User: How can a small protein satisfy a site that combines a greasy groove with strand edges needing backbone hydrogen bonds? The target is the CS1 type fimbrial major subunit from Pseudomonas.

Target sequence: MFRKLAFTLSSVAVLMNSSLAMAATEEAITIQLKANVPGPTFHVRPPASEDWTTVQEIRWDAQRKQLIDWSKNLEVLSTTAGINAKLVSEPELISGSNKIKLDVFVHGTKVKTTSDEVVNAADALAGRQVAFEIKPVPLAGSGRHPEGNYTGTVALIFEPAAVSNP

Starting minibinder: DDDEDDEEFKKRVEEAIKELEKEFEEASKGQPEELRKQMKKTLEALKKYLREKAEENPTPIQFIVLLFRRPQQ

In silico complex, binder last:
């Protein structure tokens, strides 16, 4: 249930990034904080066929001269309410002083640092896959992002939407 | 509600924070300095959220943290 991967690996080959070989360190970290909440079933997780525990890549399309959107699905379920999402902070990829801003969408809704419902109660109750997209924001005008190795984190928090109780 | 439940929840939140710190530490090994700085900022924001949440009714929470890079060329 918890995804906890931190490995130290060594390889017989000369490593492109020796840090990668030593640590095997490119993991998506998914942590579920459980509380004693009677009753509801709730999850937001990668599809079982996917491995998000490695560093994810935003790829470059050389012909279009633009970055390619990262697009996946999330498995979602909530039996009591819709699902809210928020960003932990505004996500960006950074190379030195250069930044690539990222827009994040869940089920077609742009996720912000404030909590908003992204999956309504009916869809959440059905237990379905919804779109999960991370889109690089182009520079204004005709600009290209400068060359470089960019890195960053995208961190989201999901929780059931507020439920009106009698 | 019950003081014992509130204290138990806060204890589990602090235990979750320790596990989160351990996982971030392991995942940051060998990463570039810029990514490690971003991971540290993310971790502090998550810890703050968890501690603020400890003041509310317990609810399920799911974090998803992805590490991204854009390789050269």
């Amino acid at each position: 249930m918890f995804r906890k991967l931190a490995f130290t690996l060594s390889s017989v080959a000369v490593l492109m990034n020796s840090s990668l070989a030593m640590a095997a360190t490119e993991e998506a970290i998914t942590i579920q904080l459980k509380a004693n909440v009677p009753g509801p079933t709730f999850h937001v997780r990668p599809p079982a066929s996917e491995d998000w525990t490695t560093v994810q890549e935003i790829r470059w399309d050389a012909q279009r001269k633009q970055l390619i959107d990262w697009s996946k699905n999330l498995e979602v379920l909530s039996t009591t309410a819709g699902i809210n999402a928020k960003l932990v902070s505004e996500p960006e990829l950074i190379s030195g002083s250069n930044k690539i801003k990222l827009d994040v969408f869940v089920h077609g809704t742009k996720v912000k640092t404030t909590s908003d419902e992204v999956v309504n109660a009916a869809d959440a109750l059905a237990g379905r896959q919804v779109a999960f997209e991370i889109k690089p924001v182009p520079l204004a005008g005709s600009g290209r992002h400068p060359e470089g190795n960019y890195t960053g984190t995208v961190a989201l928090i999901f929780e059931p939407a507020a439920v009106s109780n009698p | 509600d019950d003081d014992e439940d509130d204290e138990e929840f806060k204890k589990r939140v602090e235990e979750a924070i320790k596990e989160l710190e351990k996982e971030f530490e392991e995942a940051s090994k060998g990463q570039p300095e810029e990514l490690r700085k971003q991971m540290k900022k993310t971790l502090e924001a998550l810890k703050k959220y968890l501690r603020e949440k400890a003041e509310e009714n317990p609810t399920p929470i799911q974090f998803i943290v992805l590490l991204f890079r854009r390789p050269q060329q």

Advisor: This binder lays a strand along the groove, pairing backbones with the target and setting its I64, L66 and F68 against hydrophobic side chains. Its two helices cover the neighbouring surface. All structures and binding outcomes here are computational estimates, and none has been measured. Each mutant is compared with the baseline, the best design so far, and every swap is in the binder.

User: What does D5E do?

Advisor: Predicted binding is essentially unchanged. Neither acid makes a lasting target contact from this spot early in the first helix, although the pose shifts. The baseline keeps D5.

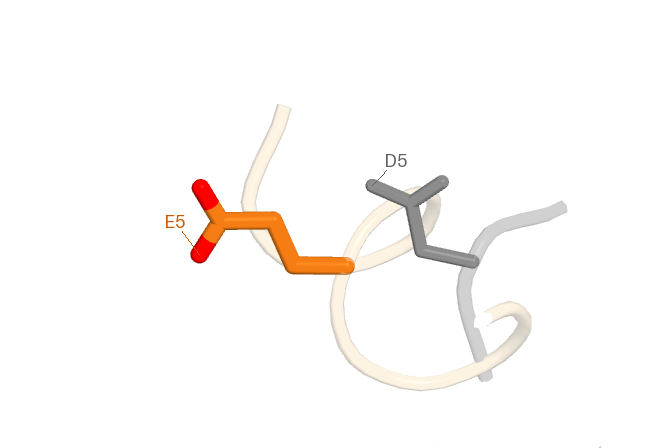
The D5E swap, with the old side chain gray and the new one orange; target residues, otherwise blue, are too distant to appear. The close-ups each come from a single predicted structure, whose polar contacts are dashed; the description keeps to bonds found in a majority of the models.

User: What about T42Q?

Advisor: It is predicted to be deleterious, so T42 stays. In the second helix, threonine hydrogen-bonds to target T153. Glutamine keeps that bond and also reaches target V88, so the contacts do not explain the decline.

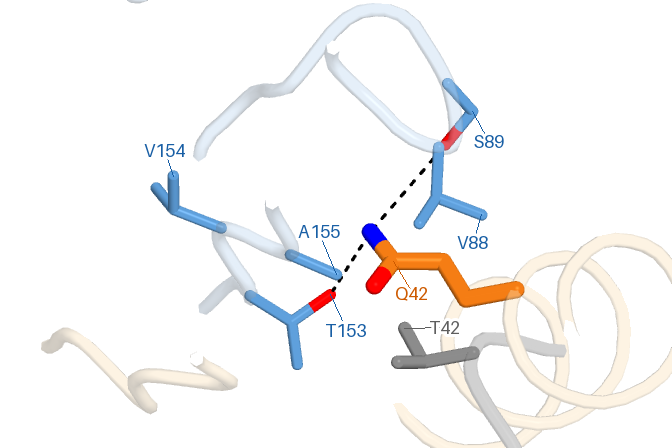
T42Q beside target V88, S89, T153 and A155.

User: And A27V together with I64M?

Advisor: Predicted binding is reduced, and neither is kept. In the first helix, alanine grazes target E27, whereas valine rests on target I29 and I31. On the strand, methionine retains isoleucine's contacts with target W52 and F158 and adds L74 and F132. The pose shifts, perhaps to accommodate the bulk, but either swap could be responsible.

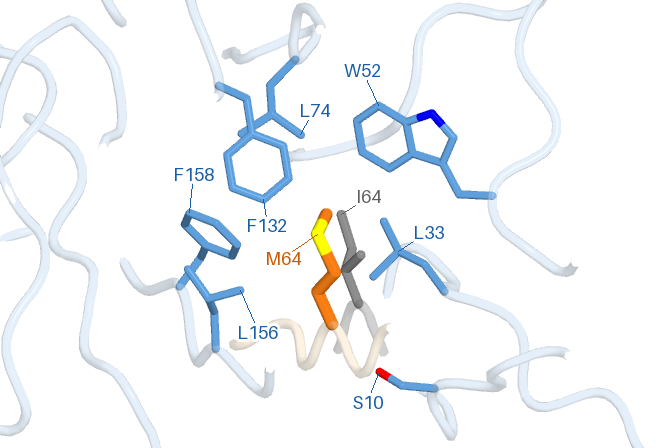
I64M among target W52, L74, F132 and F158.

User: How does L66M fare?

Advisor: This mutant is predicted to be neutral. Both side chains sit against target W52, W70 and F132, with methionine also touching Q56. The aromatic pocket seems to accept either hydrophobic shape, and L66 remains.

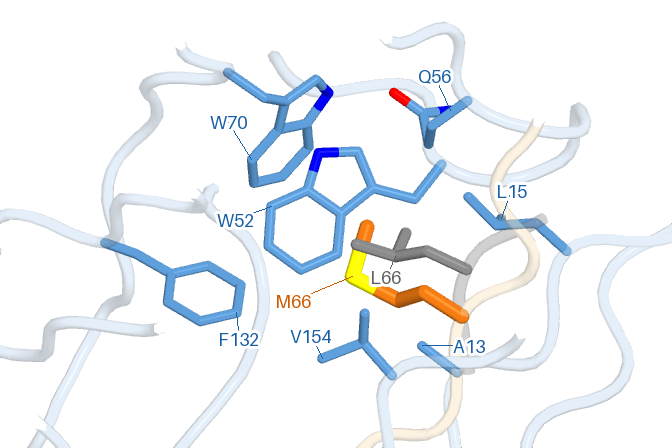
L66M with target W52, Q56, W70 and F132.

User: What happens with Q72E?

Advisor: Predicted binding stays about the same, so Q72 is retained. At the strand's end, glutamate still lies against target G148 but loses a backbone hydrogen bond to target N149, apparently at little cost.

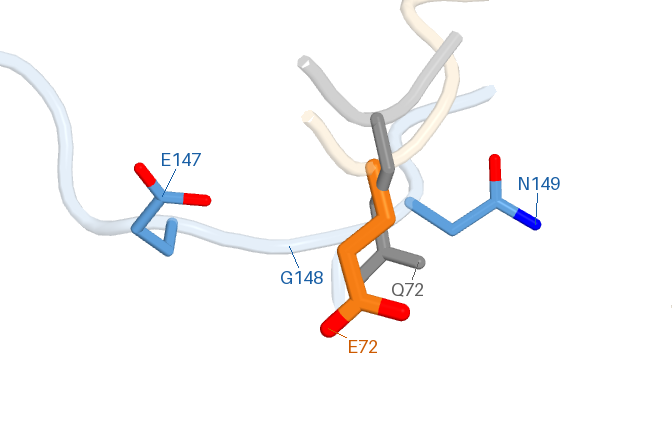
Q72E near target E147, G148 and N149.

User: And F63I?

Advisor: Predicted binding is improved, making this mutant the baseline. Phenylalanine presses against target I31 and I157, while isoleucine, in a shifted pose, only brushes target I29, L156 and I157. Lighter contact does not explain the gain, but a compact, beta-branched side chain favors strand geometry and may fit better here.

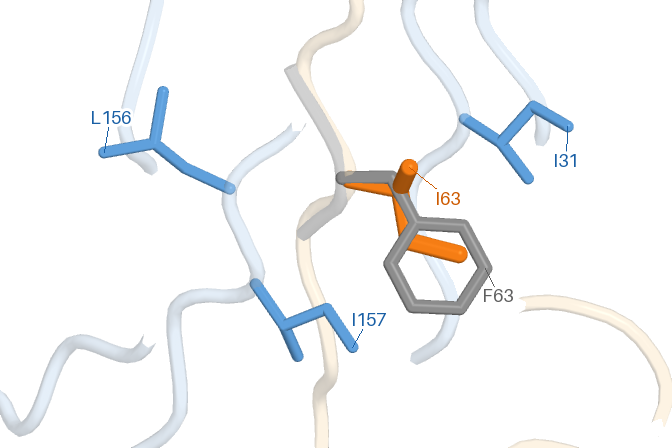
F63I beside target I31, L156 and I157.

User: What comes of F68M?

Advisor: It is predicted to be neutral, and F68 stays. Methionine preserves the ring's contacts with target Q56, I58, W70, I134 and V154, plus the backbone pairing with target G152. This pocket may need hydrophobic bulk more than aromaticity.

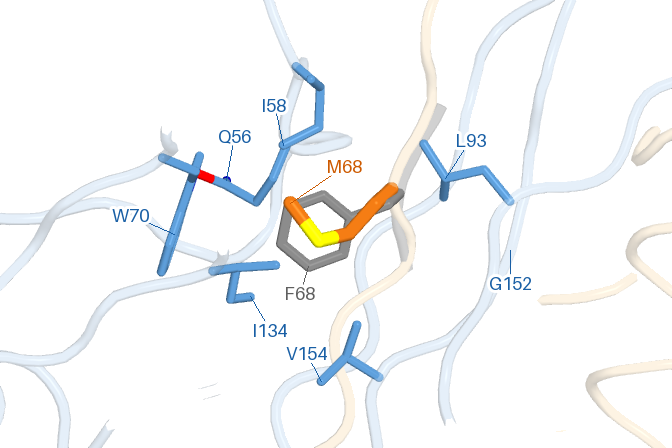
F68M among target I58, W70, I134 and V154.

User: How about T42I?

Advisor: The swap reduces predicted binding and is dropped. Isoleucine trades the hydrogen bond to target T153 for nonpolar contact with T153 and A155, and binder Q38 loses its hold on target I94 and T151. Since glutamine also fares worse, threonine's small size may matter.

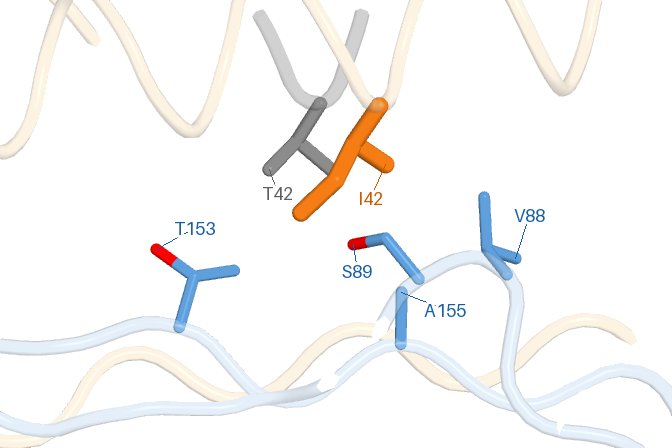
T42I near target V88, S89, T153 and A155.

User: What does P60V do?

Advisor: It leaves predicted binding roughly unchanged. In the loop before the strand, proline touches target F42 and P160, while valine keeps only F42. The proline ring appears dispensable, though the baseline stays as it is.

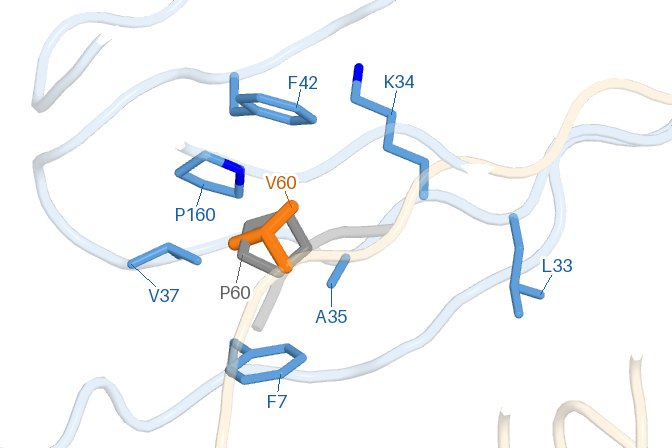
P60V with target K34, A35, F42 and P160.

User: And F24V combined with I63M?

Advisor: Predicted binding is sharply reduced, so both are discarded. Position 24, in the first helix, has no stable target contact before or after. Methionine at 63, like isoleucine, only skims the target, and binder Q38 leaves target I94 as the pose shifts. Lost beta-branching or poorer packing within the binder could contribute, but the swaps cannot be separated.

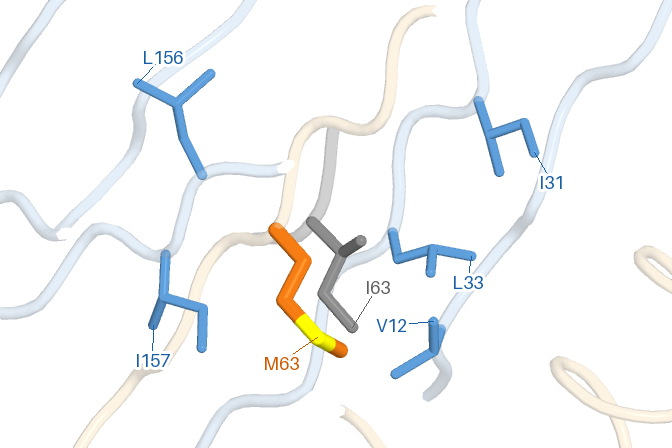
I63M near target V12, I31, L33, L156 and I157.

User: What about L66E?

Advisor: This swap is predicted to be deleterious, and leucine stays. Backbone pairing with target V154 survives, but the contacts with target W52, W70 and F132 disappear. Burying a carboxylate is costly, which plausibly explains why this pocket tolerates methionine but not glutamate.

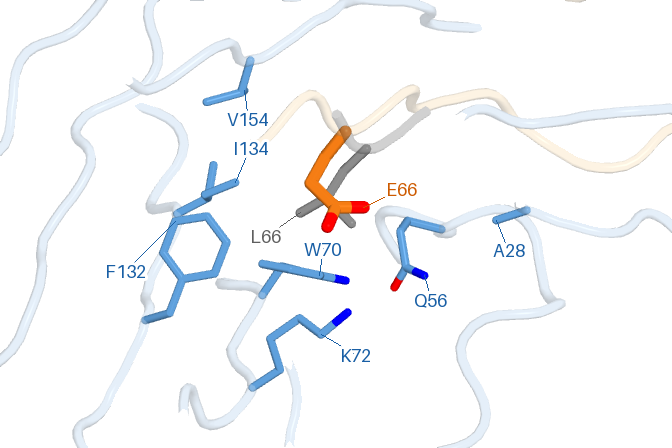
L66E among target W70, F132, I134 and V154.

User: How do A16L and L46N fare together?

Advisor: The pair is predicted to be strongly deleterious and is not carried forward. In the first helix, position 16 moves from target F7 to L9 and A35. In the second, leucine at 46 covers target V88 and I157, whereas asparagine scarcely reaches V88. Losing that hydrophobic cover is a plausible cause, though the added bulk at 16 may also matter.

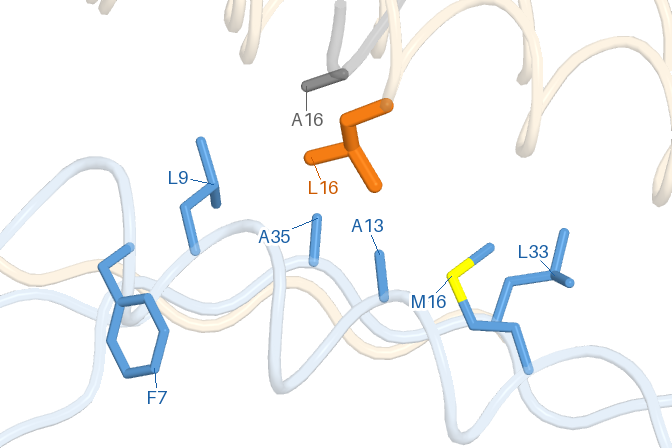
A16L with target F7, L9, L33 and A35.

User: What happens with P60D?

Advisor: Predicted binding improves, and D60 joins I63 in the baseline. Aspartate keeps proline's contacts with target F42 and P160, adding a salt bridge to target K34 and a hydrogen bond to the backbone of target A35. Because valine makes little difference, these polar interactions are a likelier cause than the removal of proline.

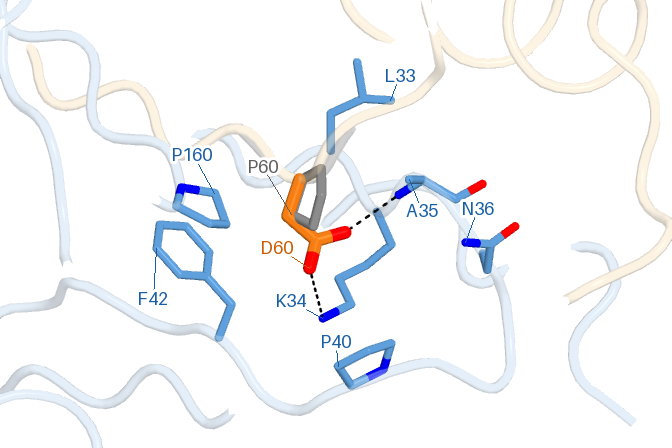
P60D beside target K34, A35, F42 and P160.

User: And E4D?

Advisor: The prediction is neutral, so E4 remains. Glutamate at the start of the first helix only grazes target N36, and the shorter aspartate has no consistent partner. There seems to be little to lose here.

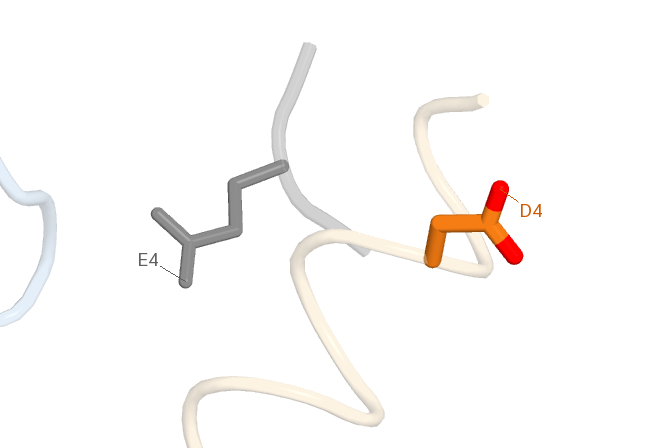
E4D, with the old binder overlaid on the new pose and no target residue near enough to draw.

User: What about L35H with R70A?

Advisor: Together they are predicted to be beneficial, and both enter the baseline. In the second helix, histidine keeps leucine's contact with target T151 and G152 while adding hydrogen bonds to T151, T153 and the G152 backbone. On the strand, the baseline's arginine touches the target only lightly, whereas alanine nestles against target I58 and L67 and pairs with the backbone of target Y150. Binder Q38 also engages target E92 and I94, while binder T42 loses its bond to target T153.

Histidine may suit the threonine-rich surface, and alanine may let the strand settle, but neither can be credited alone.

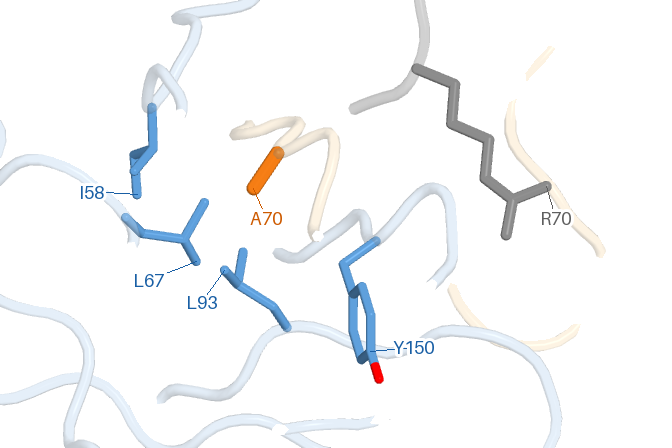
R70A among target I58, L67, L93 and Y150, with the old binder overlaid on the new pose.

User: What does I63R do?

Advisor: Predicted binding is reduced, so I63 stays. In this baseline, isoleucine pairs with the backbone of target I31. Arginine loses that pairing and merely brushes target L156 and I157, while the binder's first helix gives up contacts with target I31, L33 and A35. A long, charged side chain probably fits these nonpolar surroundings poorly.

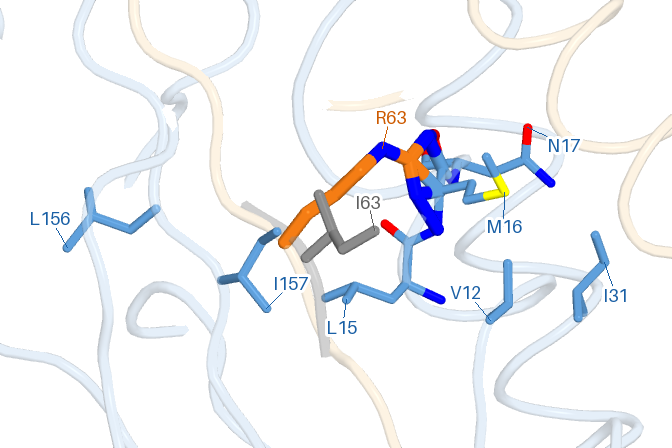
I63R near target I31, L156 and I157.

User: Which design comes out best overall?

Advisor: The one carrying L35H, P60D, F63I and R70A. Its predicted binding is greatly improved over the start, and its interface is modelled with confidence.

Final sequence: DDDEDDEEFKKRVEEAIKELEKEFEEASKGQPEEHRKQMKKTLEALKKYLREKAEENPTDIQIIVLLFRAPQQ

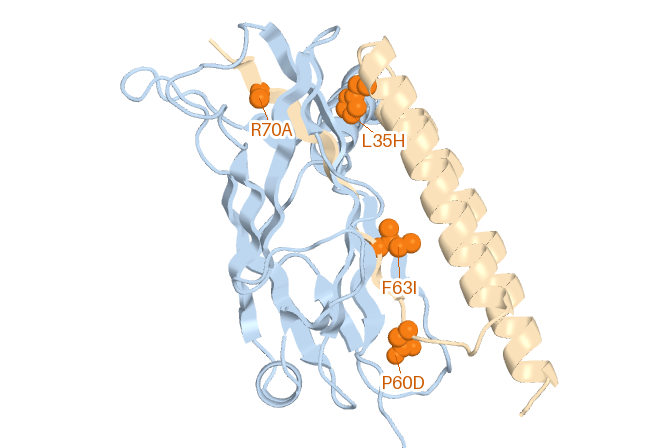
The whole final complex, with the target pale blue, the binder pale orange and side chains that differ from the start as orange spheres.

User: So what does this target want from a binder?

Advisor: The predictions favor a strand that pairs with the target's backbone along both edges and fills the groove with hydrophobic side chains at binder positions 64, 66 and 68. Methionine is tolerated at 66 or 68 without a clear gain. Compact isoleucine does best among the residues tried at 63, and aspartate at 60 complements target K34. In the binder's second helix, they favor small threonine at 42 and probably a hydrophobic residue at 46. Hydrogen-bonding histidine at 35 and small alanine at 70 are supported as a pair.

They argue against an acid at 66, arginine at 63, and glutamine or isoleucine at 42. They also disfavor A27V with I64M and, more strongly, F24V with I63M and A16L with L46N. Extra contact alone is a poor guide: the predictions favor side chains whose size and polarity match the patch they face.